The target is the gamma subunit of dissimilatory-type sulfite reductase from Thermodesulfobacteriota.

Target sequence: MEAFTIGNEVAEFSGDGYLLKPELWTEEMAQQIASHVGIANLSENHWVVIHYVRGYWDKNRTSPLISQVSRSTRFRLDQLQALFPMGLARGACRIAGLPKPDGCV

Starting minibinder: SNLSREEILEMIRQRIREDVEIQVEWLRWLKRIFGPTLEEQLRRADIDMEKLVKWLFRENGIDDPELEQRFIDFAKSLARKRLRQ

Predicted structure:
């Protein structure tokens, strides 16, 4: 279990890199996670997707499908592939501090 | 709603056809980067299609489990066919 400190809080991660308590998530944490998974700097387009997947999870307690992301953000599939070359689960959902998508929340 | 139940169901059917194409393309791309087997792709597609149909039915206020299952089966069959191509 990995952990790091944001202010006075200690955020714990699962062995495969997912935040254990999504309510502790911050945008500062997201930037640090992004660097760890190979995205040096989160662009405005990255943030659009990250906030969409967090909002979707907050409402539905599961991750969105890529088609739902594409329709809602208006990004084409090739744009989404370029933004998250490691996929949605290992990229956007991990950076967004969500439970592992295959874990069925 | 201003739409009849049959109009809503036809919209859902068309959404399934469109969204299956996007999901299949995404799964093919993931196969190229991670190398999952066809069997693994098919299992992921089944999960995705069930999620898609349940979401579409909920978003359109349709509470009919037997009809929902028929739409899930339709979506799975379409996705599996496209992945095998």
């Amino acid at each position: 279990m990995e952990a790091f400190t944001i202010g006075n809080e200690v955020a714990e991660f699962s062995g495969d890199g997912y935040l254990l308590k999504p309510e502790l998530w911050t945008e500062e944490m997201a930037q640090q996670i992004a660097s760890h998974v190979g995205i040096a700097n989160l662009s405005e387009n990255h943030w659009v997707v990250i906030h969409y997947v967090r909002g979707y999870w907050d409402k539905n307690r599961t991750s969105p499908l890529i088609s739902q992301v594409s329709r809602s953000t208006r990004f084409r599939l090739d744009q989404l592939q370029a933004l998250f070359p490691m996929g949605l689960a290992r990229g956007a959902c991990r950076i967004a501090g969500l439970p592992k998508p295959d874990g069925c929340v | 709603s201003n739409l009849s139940r049959e109009e809503i169901l036809e919209m859902i059917r068309q959404r399934i056809r469109e969204d299956v194409e996007i999901q299949v393309e995404w799964l093919r791309w993931l196969k190229r980067i991670f190398g999952p087997t066809l069997e693994e792709q098919l299992r992921r597609a089944d999960i995705d299609m069930e999620k898609l149909v349940k979401w579409l039915f909920r978003e359109n206020g349709i509470d009919d489990p037997e009809l929902e299952q028929r739409f899930i089966d339709f979506a799975k069959s379409l996705a599996r066919k496209r992945l095998r191509q």

All structures and effects described here were computed from models of the binding interface, not measured.

## Round 1: D48F/W55E

On the binder's second helix, D48 lay against target L65, and W55 against target Y56 and Q68. D48->F/W55->E was predicted to strengthen binding, and both substitutions were kept. F48 reached C104 as well as L65, while E55 hydrogen-bonded to Y56 and Q68. A ring plausibly suits that nonpolar patch, and a carboxylate those polar donors, though their contributions could not be separated.

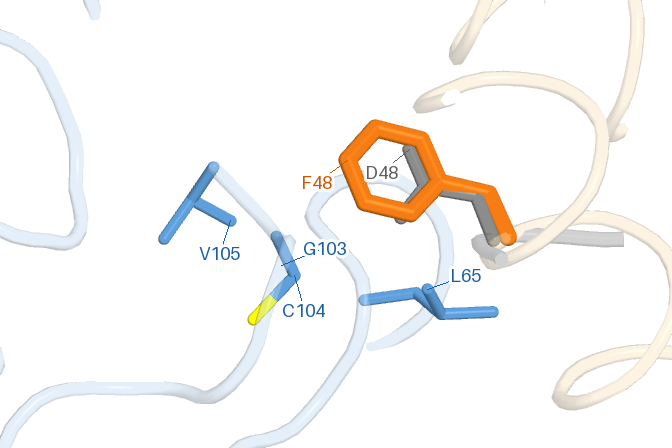
D48->F beside target L65 and C104, with the old side chain gray, the new one orange and target residues blue. The close-ups each come from a single predicted structure, whose polar contacts are dashed; only those that persist from model to model count as bonds in the text.

## Round 2: Q23W/W26L/E55Y

Q23->W/W26->L/E55->Y replaced the binder's hydrogen bonds to target I66, S67, Y56 and Q68, along with a first-helix tryptophan nestled among I66, L77, L80, Q81, G87 and L88. Predicted affinity decreased sharply, and the binder could not be placed reliably. Leucine may have underfilled the hydrophobic site of W26, but either new aromatic could also have interfered.

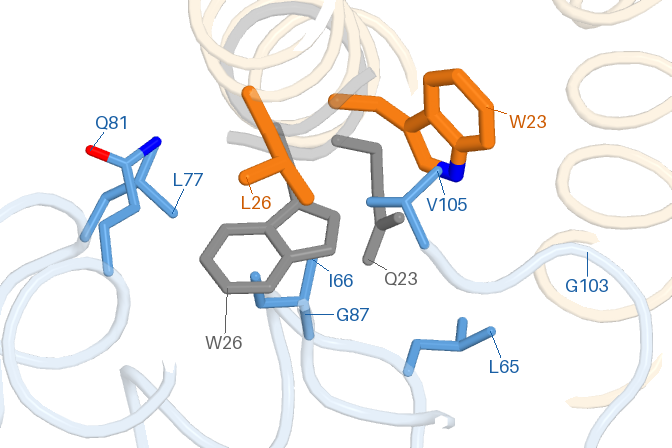
W26->L and Q23->W near target L65, I66, L77 and Q81.

## Round 3: L30K/F48D/E55F

Binder L30 only grazed target G87 and V105, while F48 and E55 held their new contacts. With L30->K/F48->D/E55->F, predicted affinity was essentially unchanged, and the round 1 design stayed. K30 rested against V105, D48 touched only L65, and F55 hardly reached Y56 or Q68. Either K30 offset the losses, or F48 and E55 were not essential here.

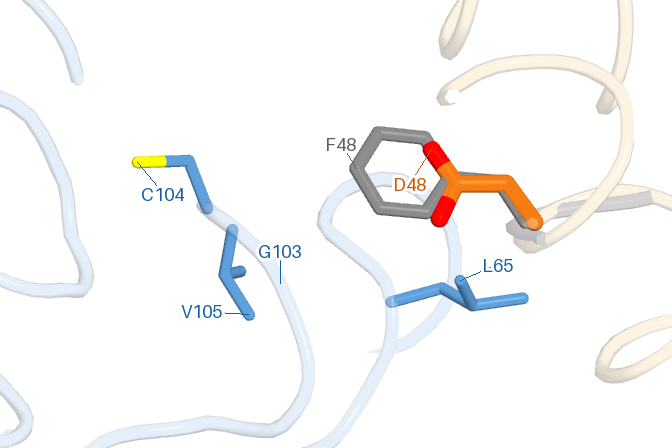
F48->D beside target L65 and C104.

## Round 4: R15A/I22L

R15->A/I22->L altered the first helix, where R15 leaned on target R71 despite their like charges and I22 touched I66, S67 and L77. The pair was predicted to weaken binding. A15 made no lasting contact, and L22 lost I66. The lost packing may have outweighed any relief from charge repulsion.

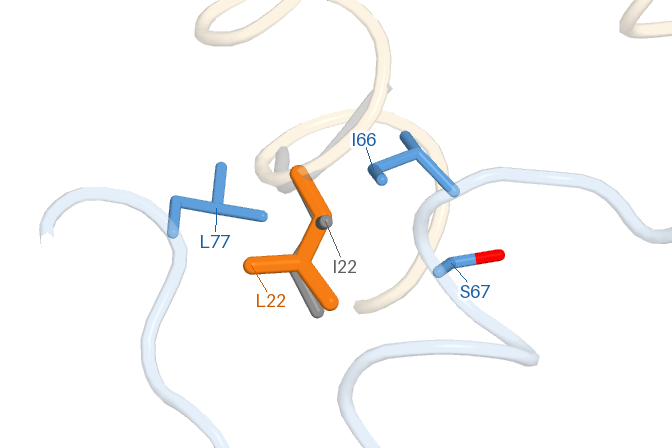
I22->L among target I66, S67 and L77.

## Round 5: F34I/F48V/K51E

Binder F34 touched target M86 and R90, F48 covered L65 and C104, and K51 lay along L65 while hydrogen-bonding to T62 and the S63 backbone. F34->I/F48->V/K51->E brought a large decrease in predicted affinity and left no trustworthy complex. Two rings had shrunk, and E51 could neither donate the lysine's hydrogen bonds nor, presumably, sit comfortably near target D102.

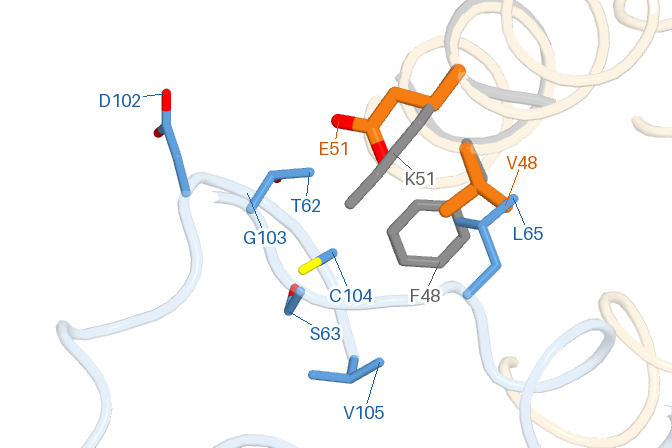
K51->E and F48->V, laid onto the earlier pose, near target T62, S63, L65 and D102.

## Round 6: D19T/R58A

D19->T/R58->A removed an aspartate that hydrogen-bonded to target S67 and formed a salt bridge with R71, plus an arginine that just brushed target N60. Binding was predicted to weaken greatly, with the binder's placement uncertain. Neutral threonine cannot replace a salt bridge, but R58->A may have contributed too.

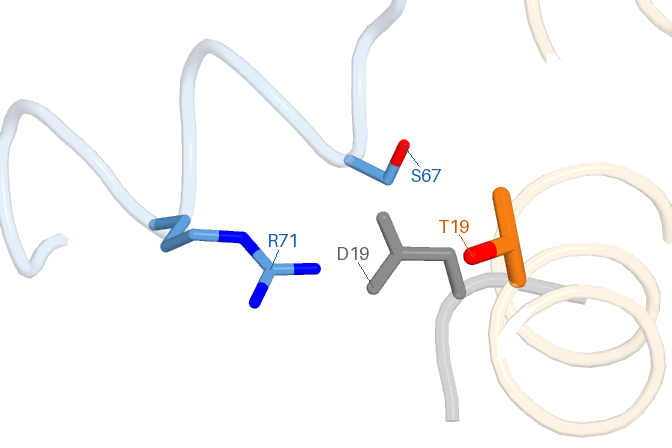
D19->T next to target S67 and R71.

## Round 7: R15G/E18I

Binder R15 and E18 both met target R71, the latter through a salt bridge. After R15->G/E18->I, predicted affinity fell steeply. Neither new residue engaged the target, and D19 lost its hydrogen bond to S67. Glycine may also have loosened the helix that presents these side chains.

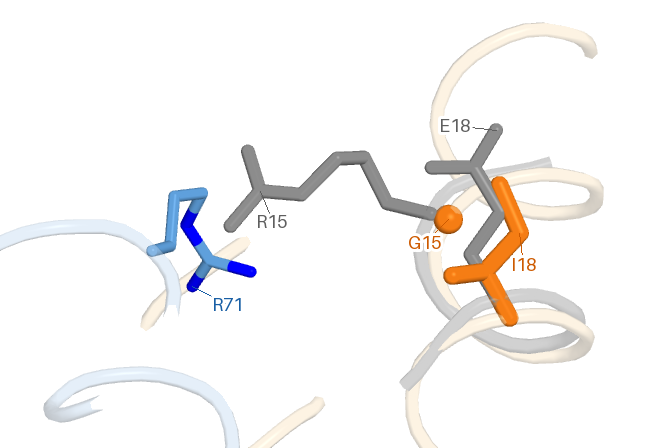
R15->G and E18->I near target R71.

## Round 8: W29H/K51N

W29->H/K51->N changed the binder ring lying across target Q81, P85 and G87, and the lysine reaching T62, S63 and L65. Much weaker binding was predicted. H29 kept Q81 and hydrogen-bonded to the P85 backbone but covered less surface, while N51 lost steady contact altogether. Both were probably too short for their sites.

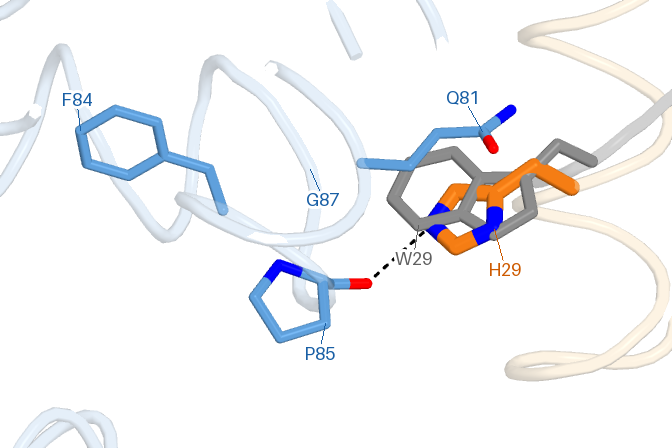
W29->H against target Q81, P85 and G87.

## Round 9: Q23K

Binder Q23 hydrogen-bonded to target S67 and the backbone of I66 and S67. Q23->K alone increased predicted affinity and joined the best design so far. K23 bonded instead to the backbone of G103 in the target's C-terminal tail, and F48 took over contact with I66 from I22. Binder K51 now formed a salt bridge with D102. The long, positive side chain likely helped secure this acidic tail.

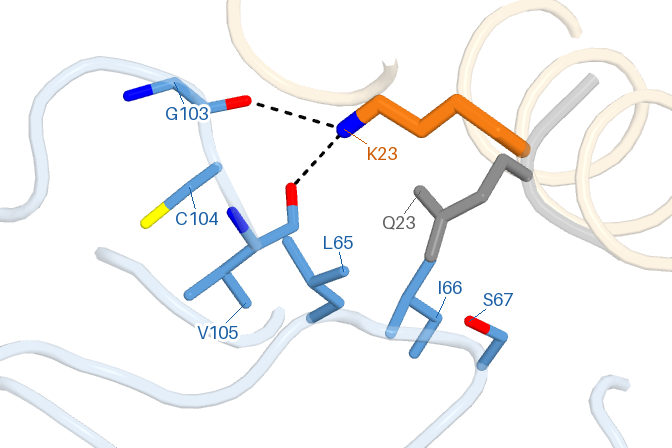
Q23->K between target I66 and S67 and the tail residues G103 to V105.

## Round 10: R58E

R58->E reversed the charge of a second-helix residue that by then had no steady target contact. Predicted affinity decreased drastically, and no dependable binding arrangement emerged. Direct contacts do not explain this. An effect on the binder's own fold or charge balance is possible, which also cautions against blaming round 6 on D19->T alone.

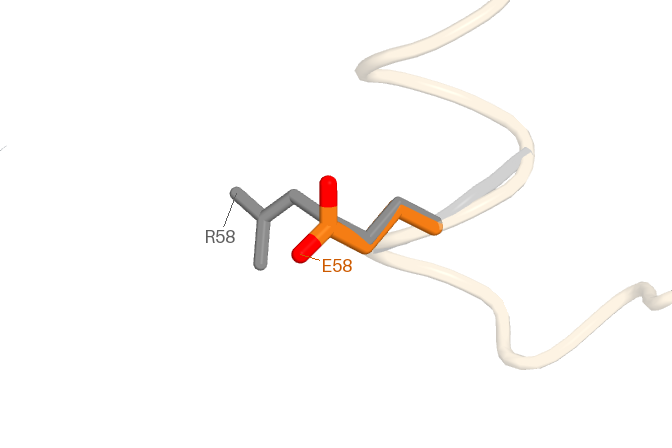
R58->E laid onto the earlier pose, with no target residue close enough to draw.

## Round 11: I8L/K51R/F71Y

Binder I8 and F71 made no regular target contact, whereas K51 engaged T62, D102 and C104. I8->L/K51->R/F71->Y was predicted to strengthen binding, so all three were carried forward. R51 kept D102 and C104, touched L65, and traded the T62 hydrogen bond for one to the S63 backbone. W26 also gained contact with V105. Arginine's broad, charged tip seems suited to linking the two target segments, although L8 and Y71 may have helped indirectly.

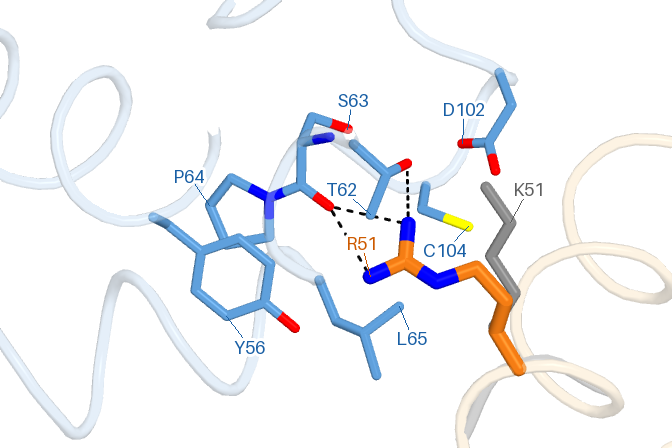
K51->R among target T62, S63, L65, D102 and C104.

## Round 12: F48D/R51K/E55F

F48->D/R51->K/E55->F replaced the binder ring on target L65, I66 and C104, the arginine spanning S63 and D102, and the glutamate bonded to Y56 and Q68. Predicted affinity dropped heavily, and the model could not settle on a complex. D48 and F55 had been tolerated in round 3, so context evidently mattered. Perhaps K30 had compensated then, or F48 had become more important since the tail was engaged.

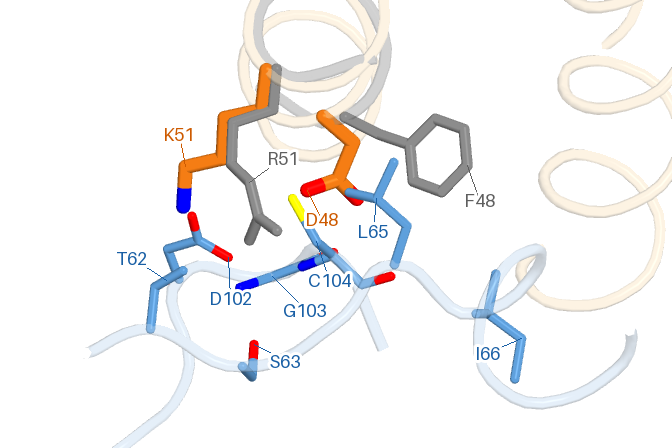
R51->K and F48->D, laid onto the earlier pose, near target L65, I66, D102 and C104.

## Round 13: I22L/F48P/R51M

Binder I22 rested on target S67 and L77, while F48 and R51 shared L65 and C104. I22->L/F48->P/R51->M was predicted to weaken binding severely, leaving the docking in doubt. Proline probably disrupted the second helix, and methionine lacks the charge to pair with D102.

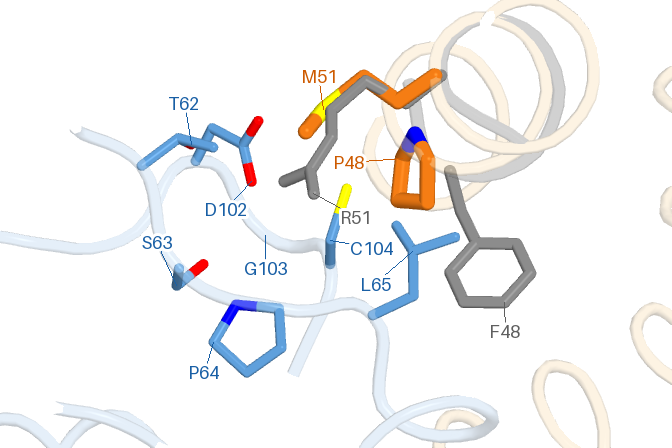
R51->M and F48->P, laid onto the earlier pose, near target S63, L65, D102 and C104.

## Round 14: E18D/I33E/R44S

E18->D/I33->E/R44->S involved binder residues that skimmed target R71, touched M86 and lay against G103, respectively. Predicted affinity decreased. D18 and E33 made no stable contacts. S44 hydrogen-bonded to the G103 backbone, but K23 lost its bond there, F48 lost C104, and R51 lost D102. A looser hold on the tail and less hydrophobic cover for M86 could both have contributed.

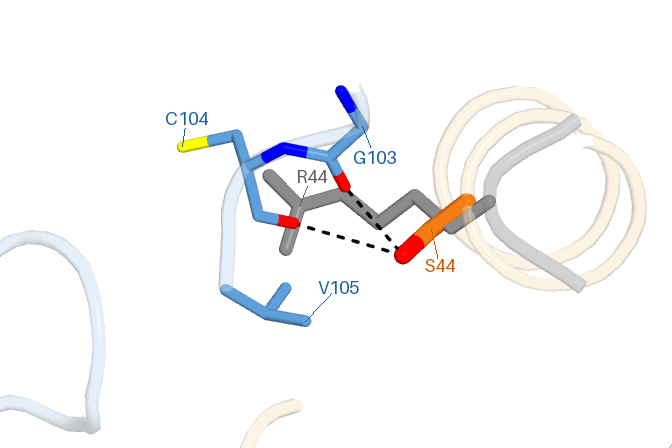
R44->S beside target G103, C104 and V105.

## Round 15: R15E/I22T/E55V

Binder R15 still lay against target R71, I22 against S67 and L77, and E55 bonded to Y56 and Q68. R15->E/I22->T/E55->V gave far lower predicted affinity and no credible placement. Any attraction between E15 and R71 apparently could not make up for a more polar residue beside L77 and the loss of E55's hydrogen bonds.

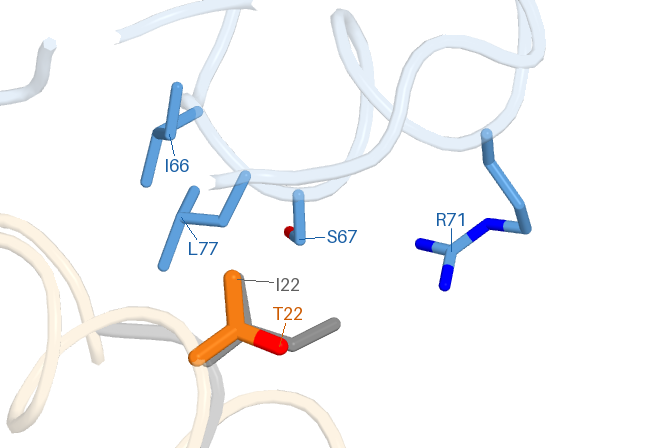
I22->T near target I66, S67, R71 and L77.

## Round 16: W29F/I33L

W29->F/I33->L exchanged the binder's hydrophobic residues over target Q81, P85 and G87, and over M86. Conservative as these were, they were predicted to weaken binding substantially. L33 still touched M86, but F29 missed P85, and the W26–V105 and R51–D102 contacts disappeared. As in round 8, a smaller ring seemed unable to stand in for tryptophan, though neither round isolated it.

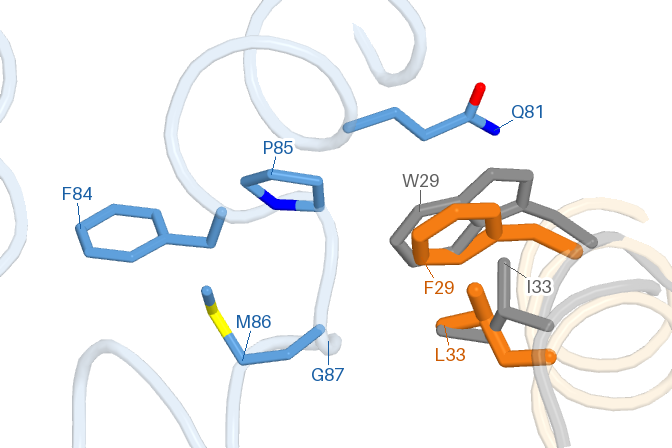
W29->F and I33->L along target Q81, P85, M86 and G87.

## What this target wants

The best design came from round 11 and carried I8->L/Q23->K/D48->F/K51->R/W55->E/F71->Y. Its interface was modelled with confidence, and its predicted affinity was far above that of the start.

Final sequence: SNLSREELLEMIRQRIREDVEIKVEWLRWLKRIFGPTLEEQLRRADIFMERLVKELFRENGIDDPELEQRYIDFAKSLARKRLRQ

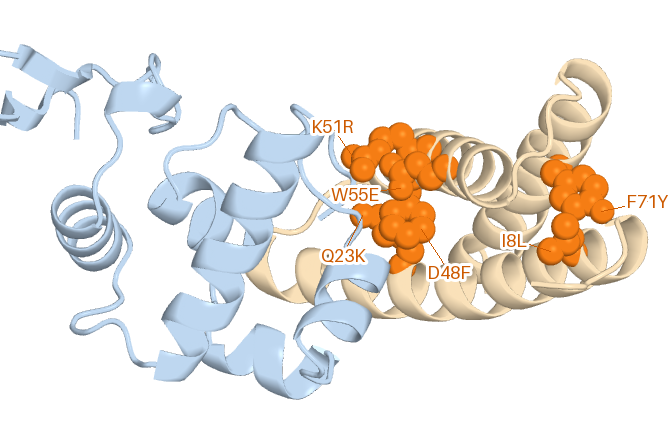
The final complex, with the target pale blue, the binder pale orange and side chains that differ from the start as orange spheres.

The predictions favored large hydrophobic side chains at the center: binder W26 among target I66, L77, L80 and L88, W29 over P85 and G87, and F48 across L65, I66 and C104. Nonpolar I22, I33, F34 and L52 bordered them.

They also favored long, positive residues facing the target's tail, with K23 at G103, R51 at D102 and R44 alongside. Acidic residues suited the polar edges, with D19 at S67 and R71, and E55 at Y56 and Q68. Among the gains, only K23 was tested alone.

The modelled results argued against shrinking the tryptophans, putting proline or glycine in the contact helices, and removing the positive charge at position 51. They also favored leaving R15 and R58 in place, even though the first faced a like charge and the second made no steady contact.